# A nanobody against a Clostridium perfringens DUF6259 protein

Our target was a DUF6259 domain-containing protein from Clostridium perfringens.

Target sequence: LNQCYNFKRSGAIENTFDKIPYLYEKGKELGVNHMFIASWNRTGFDSFYPEYYPDMELGSAMEFRRGLEYIRENGGMSTLYINARIFDVKSDYHKALGEKMAIKTYNGENIFETYGPEKFTVNCPSDKLWREFLLDTAEFTVKAYGSDGIYLDQLASAEPMPCYN

Starting nanobody, numbered sequentially along the chain: QVQLVESGGGLVQAGGSLRLSCAASGSFIFIGNRGWYRQAPGKQREVVATSLLTGSAVYADSVKGRFTISRDNDKNTVDLQMNNLKPEDTADYYCRALILDLEEGAGFYWGQGTQVTVSS

Computed backbone of the complex, before any changes:
Amino acid sequence: LNQCYNFKRSGAIENTFDKIPYLYEKGKELGVNHMFIASWNRTGFDSFYPEYYPDMELGSAMEFRRGLEYIRENGGMSTLYINARIFDVKSDYHKALGEKMAIKTYNGENIFETYGPEKFTVNCPSDKLWREFLLDTAEFTVKAYGSDGIYLDQLASAEPMPCYN
Amino acid sequence: QVQLVESGGGLVQAGGSLRLSCAASGSFIFIGNRGWYRQAPGKQREVVATSLLTGSAVYADSVKGRFTISRDNDKNTVDLQMNNLKPEDTADYYCRALILDLEEGAGFYWGQGTQVTVSS
Repeated sequence: LNQCYNFKRSGAIENTFDKIPYLYEKGKELGVNHMFIASWNRTGFDSFYPEYYPDMELGSAMEFRRGLEYIRENGGMSTLYINARIFDVKSDYHKALGEKMAIKTYNGENIFETYGPEKFTVNCPSDKLWREFLLDTAEFTVKAYGSDGIYLDQLASAEPMPCYN
Repeated sequence: QVQLVESGGGLVQAGGSLRLSCAASGSFIFIGNRGWYRQAPGKQREVVATSLLTGSAVYADSVKGRFTISRDNDKNTVDLQMNNLKPEDTADYYCRALILDLEEGAGFYWGQGTQVTVSS
């Protein structure tokens, strides 16, 4: 049981970073001191993964940091959403890293999934480079923004697929 | 503001070596993964090597075994040792890093590039 907030979804801004202290305090009034933050990233939910840096329309990166620090200074914890499985073909990372991490069929072809208007390759969960990339992302996120945790979506909940990499 | 400054480019004969260096300077809170990209005349920019915070490195197939990326977190640098250079390695080489900048925000930042020419 935690405070679950989306910030930017389907192109719509639902919350901005300057509201983080207010949102935290409202949940704290109900006895919930853990804030789960989704769709904080570039262009919002189901978009441009794995480019996990704060979307500029939601506020500055410094406002984001201050919001997470407020939570911690006031008896709470924060967790940031990232996706552990899908990789947007439009991401700046895709050509550099995504092709190496993507699940290949026995014919050597990528598997694609579509979420809204965005197209993704699917990464092999046992791929060592992908695991290292996830750790890299978590380390940057914690050190840059000061979150207390990282939520890895789709890691255990997605349908198993054979990897032929 | 954050600046990435490359150095070490130049003219070298095939089979030779060069070491490129990229230094981050200015007002930033944290610098994450770093890499080298290159762009040959008339071609799209391509990844050469990426150094993850974990210490792992990823290389383009065309340079694997010949190029080595390394970094120094105390100096905020990332270097590319290029050995056994070939004419097809001729390109502008660019440093890129994931940075949280105090003024510009978080994202990938690019250097202005350094030219490498490999003559036959």

Nothing here was measured: the structures are models, and every effect on binding is a prediction drawn from how the modelled interface was rated.

## The edge of CDR3

We begin with G107D, which was computed to be unfavorable. The binder's glycine had only grazed target Y53, and with aspartate there the complex could not be modelled with confidence. The starting design remained our template, the best so far and the basis for the next variant.

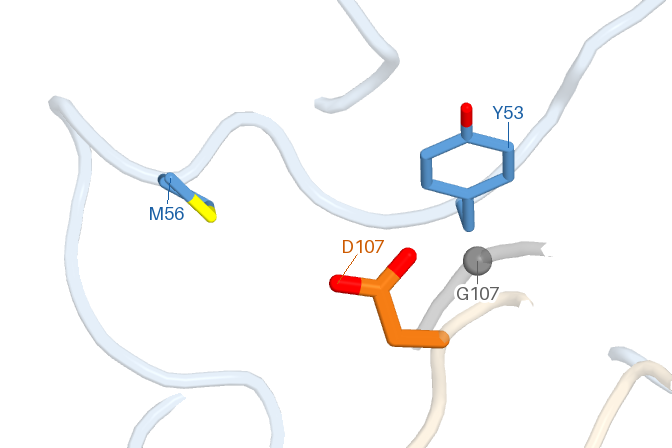
G107D with target Y53 and M56, showing the old side chain in gray, the new one in orange and target residues in blue. Throughout, dashed lines are the polar contacts of just the one model drawn; only those that persist from model to model count as bonds in the text.

The opposite charge, G107K, also came out unfavorable in the computation. Lysine found no lasting partner on the target in place of that light touch on Y53. Since both charges lost, this position may simply suit glycine's small size or backbone freedom.

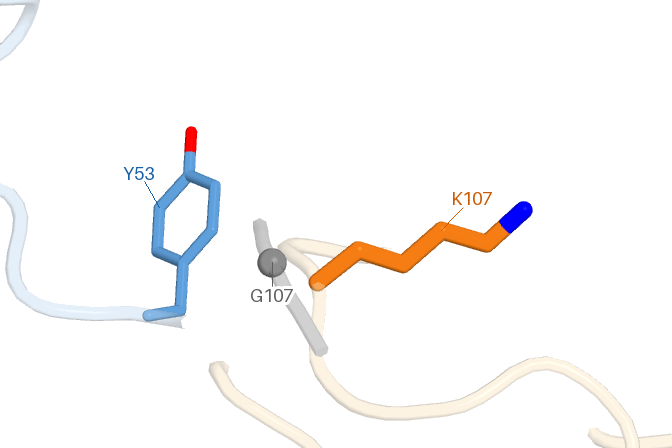
G107K beside target Y53.

## CDR2 and its neighbors

In CDR2, the swap V58M was computed to be unfavorable. Valine had rested against target L97, K100 and L129; methionine kept the two leucines but lost K100. Both side chains are hydrophobic, so shape may matter here, with a compact, branched residue fitting better than a long, flexible one.

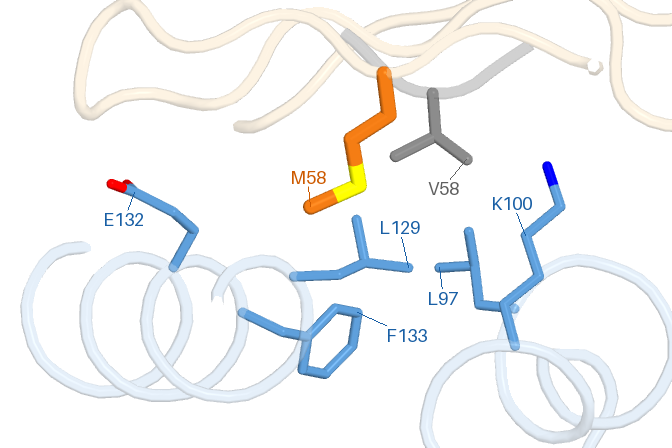
V58M among target L97, K100, L129, E132 and F133.

For T54V/V58R, the computed effect was strongly unfavorable. In the template, binder T54 lay against target L135 and D136, and V58 sat on its leucine-rich patch. The variant had no reliable placement. It removed a hydroxyl near an acidic residue and brought a positive charge toward target K100, and either could have hurt.

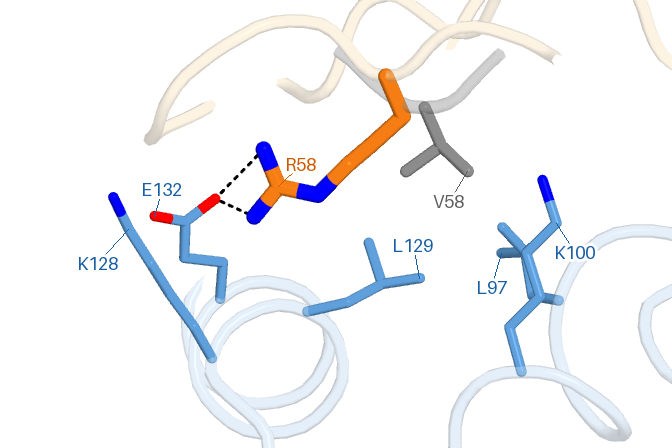
The V58R swap of T54V/V58R, with target L97, K100, K128, L129 and E132.

Shortening a side chain with L53V was predicted to be unfavorable too. The binder's leucine had stretched across target D136, E139 and F140, while its backbone hydrogen-bonded to D136. Valine preserved that bond but reached only D136, and binder L52 lost touch with target E132 and D136. Despite some new contacts elsewhere, the position seemed to need leucine's reach.

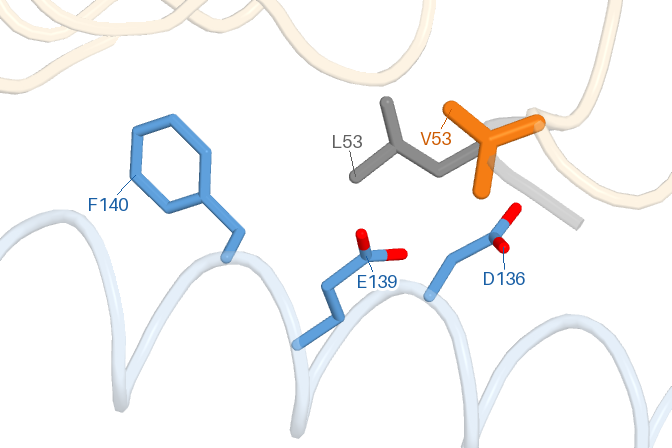
L53V with target D136, E139 and F140.

N33R/V58I was computed to be favorable, and it became the template. In CDR1, asparagine had hydrogen-bonded to target Y93 and D136. Arginine lay along Y93, F133 and D136, formed a salt bridge with D136 and hydrogen-bonded to T137.

At binder position 58, isoleucine gave up target K100, held L97 and L129, and added Y93, A96 and F133. It keeps valine's branching with one more carbon, which plausibly filled this hydrophobic patch better. Because the swaps came together, this variant alone could not assign the credit.

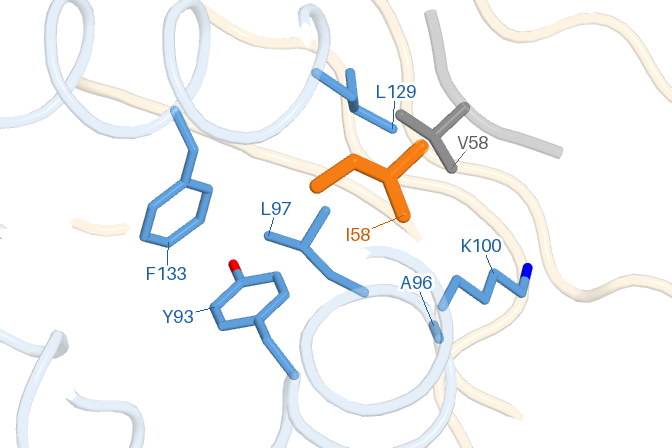
The V58I swap of N33R/V58I, with target Y93, A96, L97, K100, L129 and F133.

## The loops around target F140 and M62

Back in CDR3, the computation found A106V favorable, and we carried it forward. In the template, alanine had touched only target Y145. Valine also met target Y53 and F140, while binder I29 regained target M62 and binder F30 reached target A144. A few contacts faded elsewhere, but a somewhat larger hydrophobic group appeared to suit this aromatic cluster.

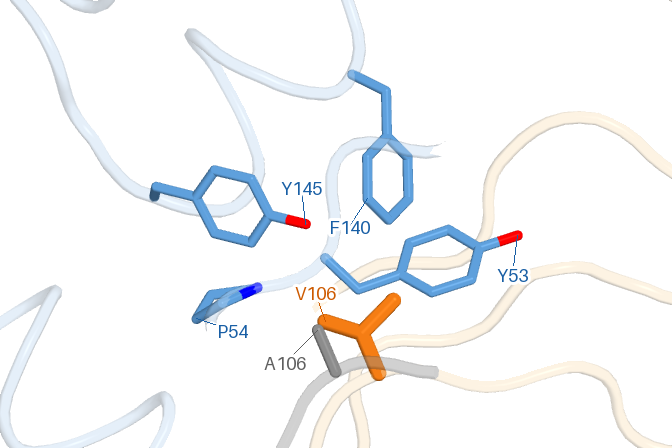
A106V with target Y53, P54, F140 and Y145.

G32F, in CDR1, was computed to be unfavorable. Glycine had merely brushed target F140, whereas phenylalanine settled against F140 and K143. Now look at the neighbors: binder F30 lost target F140 and A144, and binder I29 lost target M62. The new ring seems to have competed for a surface that its own loop already covered.

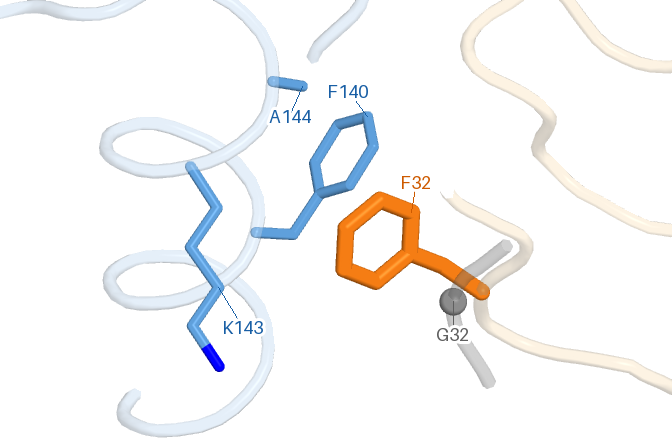
G32F with target F140, K143 and A144.

A large unfavorable effect was computed for L52H/L53Y. These binder leucines had covered target E132, D136, E139 and F140 between them, and with both replaced the model could not place the nanobody convincingly. The more polar, rigid rings may have fitted poorly against this helix, though we cannot separate their effects.

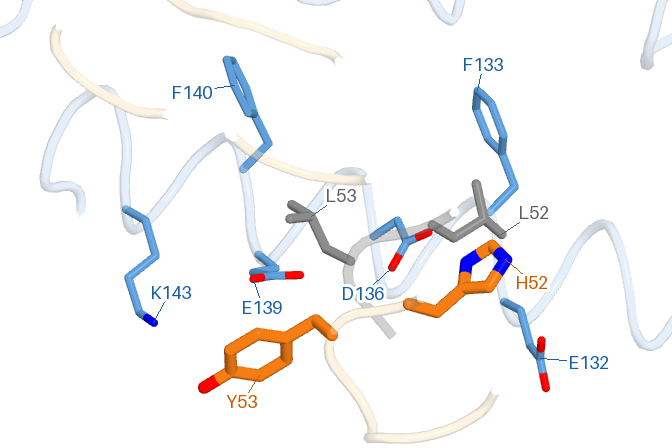
L52H/L53Y with target E132, F133, D136, E139, F140 and K143.

With L102P, the prediction was favorable, and proline joined the template. It touched target M62 just as leucine had, while elsewhere binder R96 gained a hydrogen bond to target Y93. The local contacts do not explain the gain. Proline restricts the backbone, so it may have steadied CDR3 in a useful shape.

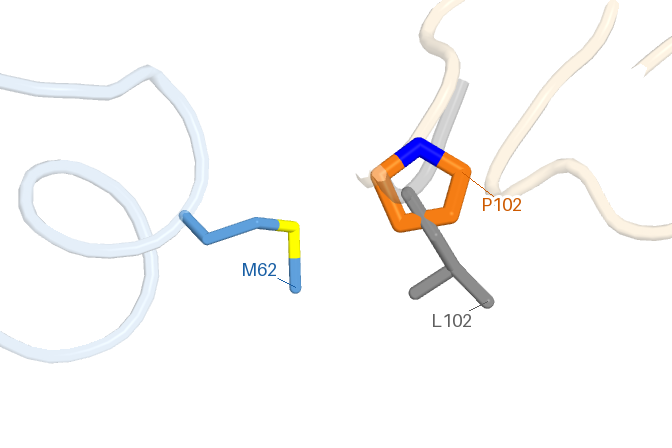
L102P beside target M62.

On this updated template, G32F was again computed to be unfavorable. The ring extended glycine's faint contact with target F140 to K143 and A144, and the binder's framework picked up contacts with target D92. However, binder F30 again lost target F140, and binder I29 left both target M62 and R65. The same competition within CDR1 seemed to be at work.

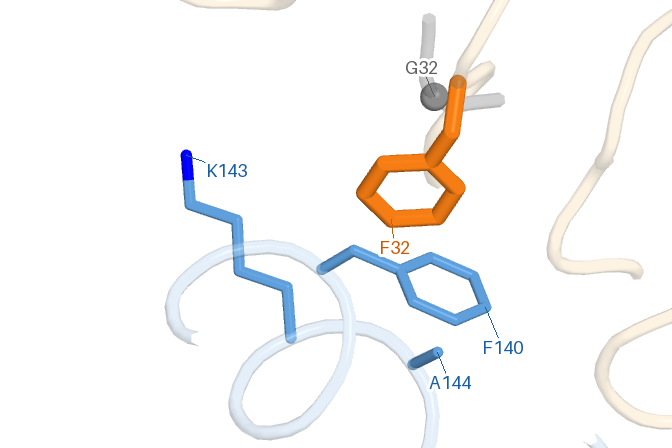
G32F on the proline-containing template, with target F140, K143 and A144.

## The leucines of CDR2 and CDR3

L53R proved unfavorable in the computation. Arginine retained the backbone hydrogen bond to target D136 and made a salt bridge with E139. But it gave up leucine's packing, including that against F140, and put its charge near the like-charged target K143. As with valine, losing hydrophobic cover over F140 is a plausible cost, and a salt bridge evidently did not repay it.

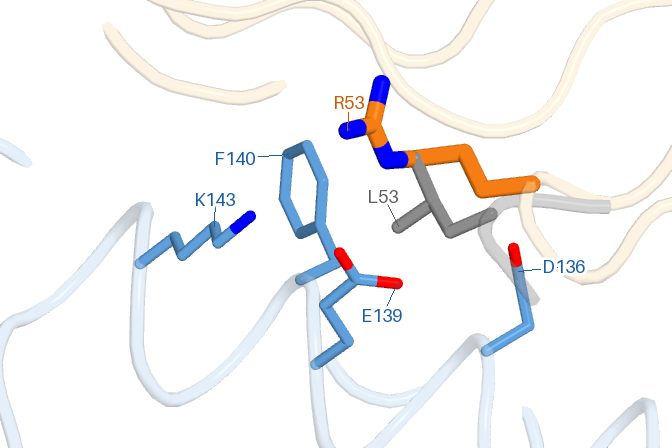
L53R with target D136, E139, F140 and K143.

The swap L100N was computed to be highly unfavorable. Both leucine and asparagine touched target A144, so that contact alone says little. Farther off, binder I29 lost target M62 and R65, and binder L98 lost target Y53, while the framework gained contacts. A polar amide on a nonpolar spot may have shifted how the loops sat.

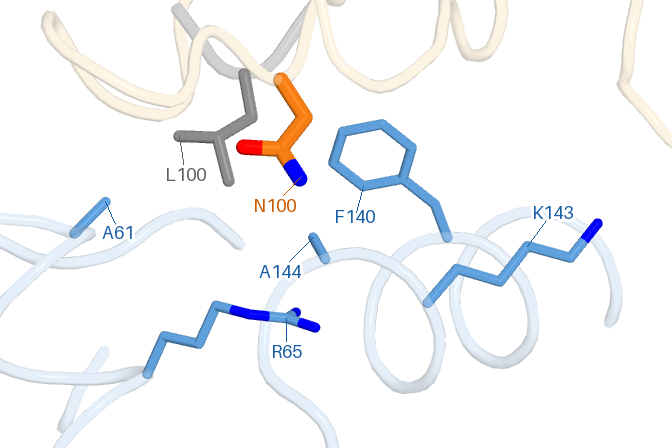
L100N with target A61, R65, F140, K143 and A144.

Nearby, L98E gave an unfavorable prediction. Glutamate kept leucine's contacts with target Y53 and F140 and added hydrogen bonds to target Y53 and Y93. Meanwhile, binder R33 lost target Y93, and binder T54 lost its hydrogen bond to target E132. Taking a carboxylate out of water and setting it among aromatic rings probably cost more than the new bonds returned.

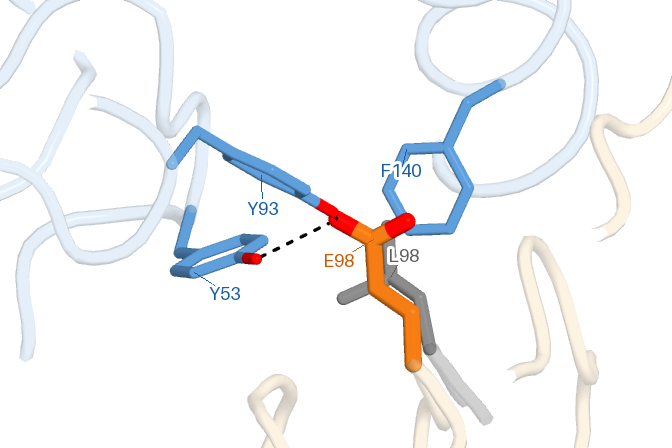
L98E with target Y53, Y93 and F140.

## CDR1 and the central helix

For R33F, the computed outcome was strongly unfavorable. Arginine had lain against target Y93 and F133 and paired its charge with D136; with phenylalanine, no trustworthy arrangement emerged. Despite its aromatic neighbors, this position apparently needed a hydrogen-bond donor for D136.

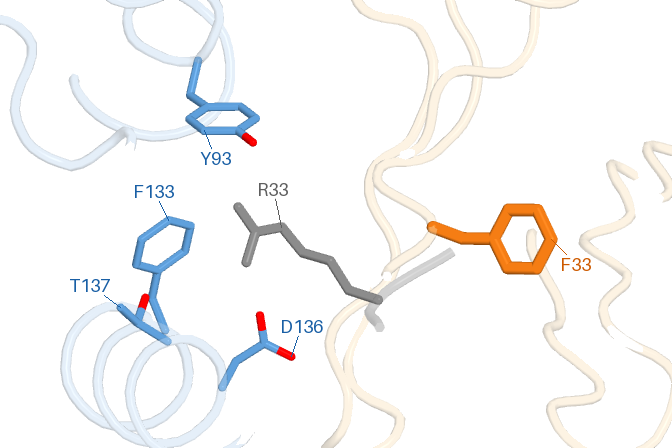
R33F with target Y93, F133, D136 and T137.

Restoring the original residue with R33N was computed to be about neutral, so the template kept arginine. Asparagine replaced the salt bridge with hydrogen bonds to target D136 and Y93, while binder R96 lost its own bond to Y93. A polar partner for D136 thus seemed sufficient, charged or not. This also suggests that V58I supplied much of the earlier paired gain, although the template had changed since then.

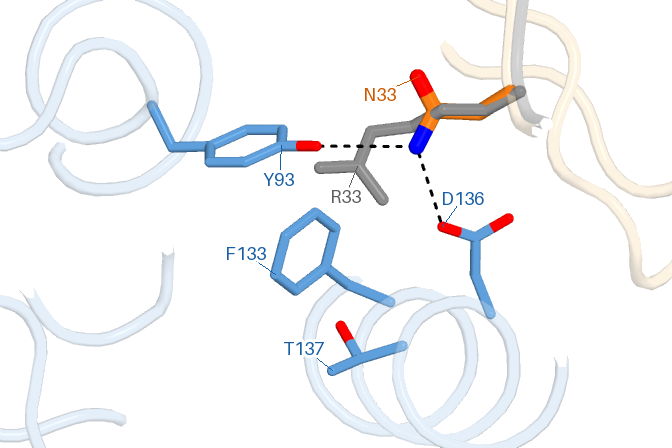
R33N with target Y93, F133, D136 and T137.

G32F/A57T was predicted to be very unfavorable. Phenylalanine once more covered target F140, K143 and A144, where glycine had only skimmed F140, and binder I29 and F30 lost contacts as before. At binder position 57, alanine had no consistent target partner, and threonine just grazed target L129. The drop was larger than for G32F alone, hinting that A57T added a cost, though the contacts do not show why.

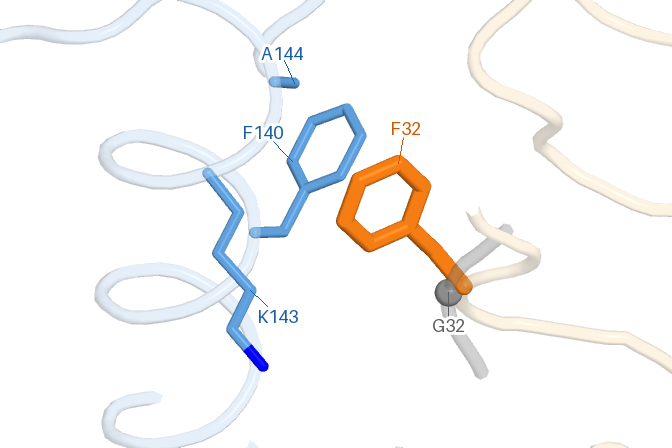
The G32F swap of G32F/A57T, with target F140, K143 and A144.

## What this target wants

The best design overall carried N33R/V58I/L102P/A106V. Its computed binding was far more favorable than that of the start, and its interface was modelled with confidence.

Final sequence: QVQLVESGGGLVQAGGSLRLSCAASGSFIFIGRRGWYRQAPGKQREVVATSLLTGSAIYADSVKGRFTISRDNDKNTVDLQMNNLKPEDTADYYCRALILDPEEGVGFYWGQGTQVTVSS

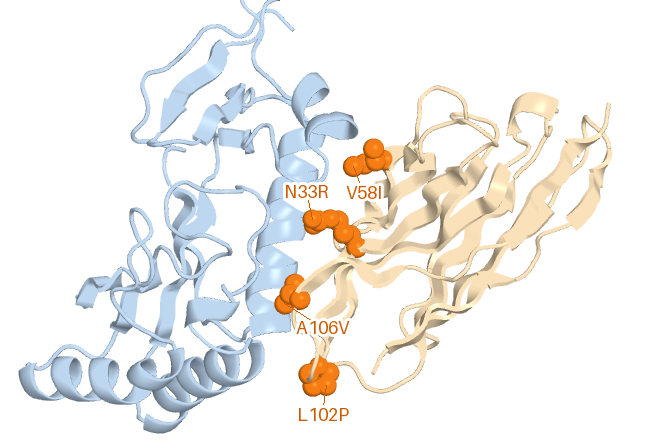
The final complex, with the target in pale blue, the binder in pale orange and the side chains that differ from the start as orange spheres.

So what did the predictions favor? At the center, they favored a polar partner for target D136, either arginine or asparagine at binder position 33. Beside it, they preferred leucine at binder position 53, bonding to D136 through its backbone and reaching F140 with its side chain. Binder L52, T54 and S56 lined the same helix, the latter two hydrogen-bonding to target E132, though none was tested alone.

Around that center, the predictions favored hydrophobic side chains of modest size: isoleucine at binder position 58 for target L97 and L129, valine at 106 and leucine at 98 for the aromatic cluster around target Y53 and F140, and leucine at 100 for target A144. Proline was preferred at binder position 102, beside target M62. Glycine at 32 appeared to leave binder I29 and F30 free to hold their contacts.

The predictions argued against charges at binder positions 53, 98 and 107, a polar amide at 100, methionine at 58, and phenylalanine at 32 or 33. A new contact tended to be a poor trade when it displaced a neighbor or replaced hydrophobic packing with a charge.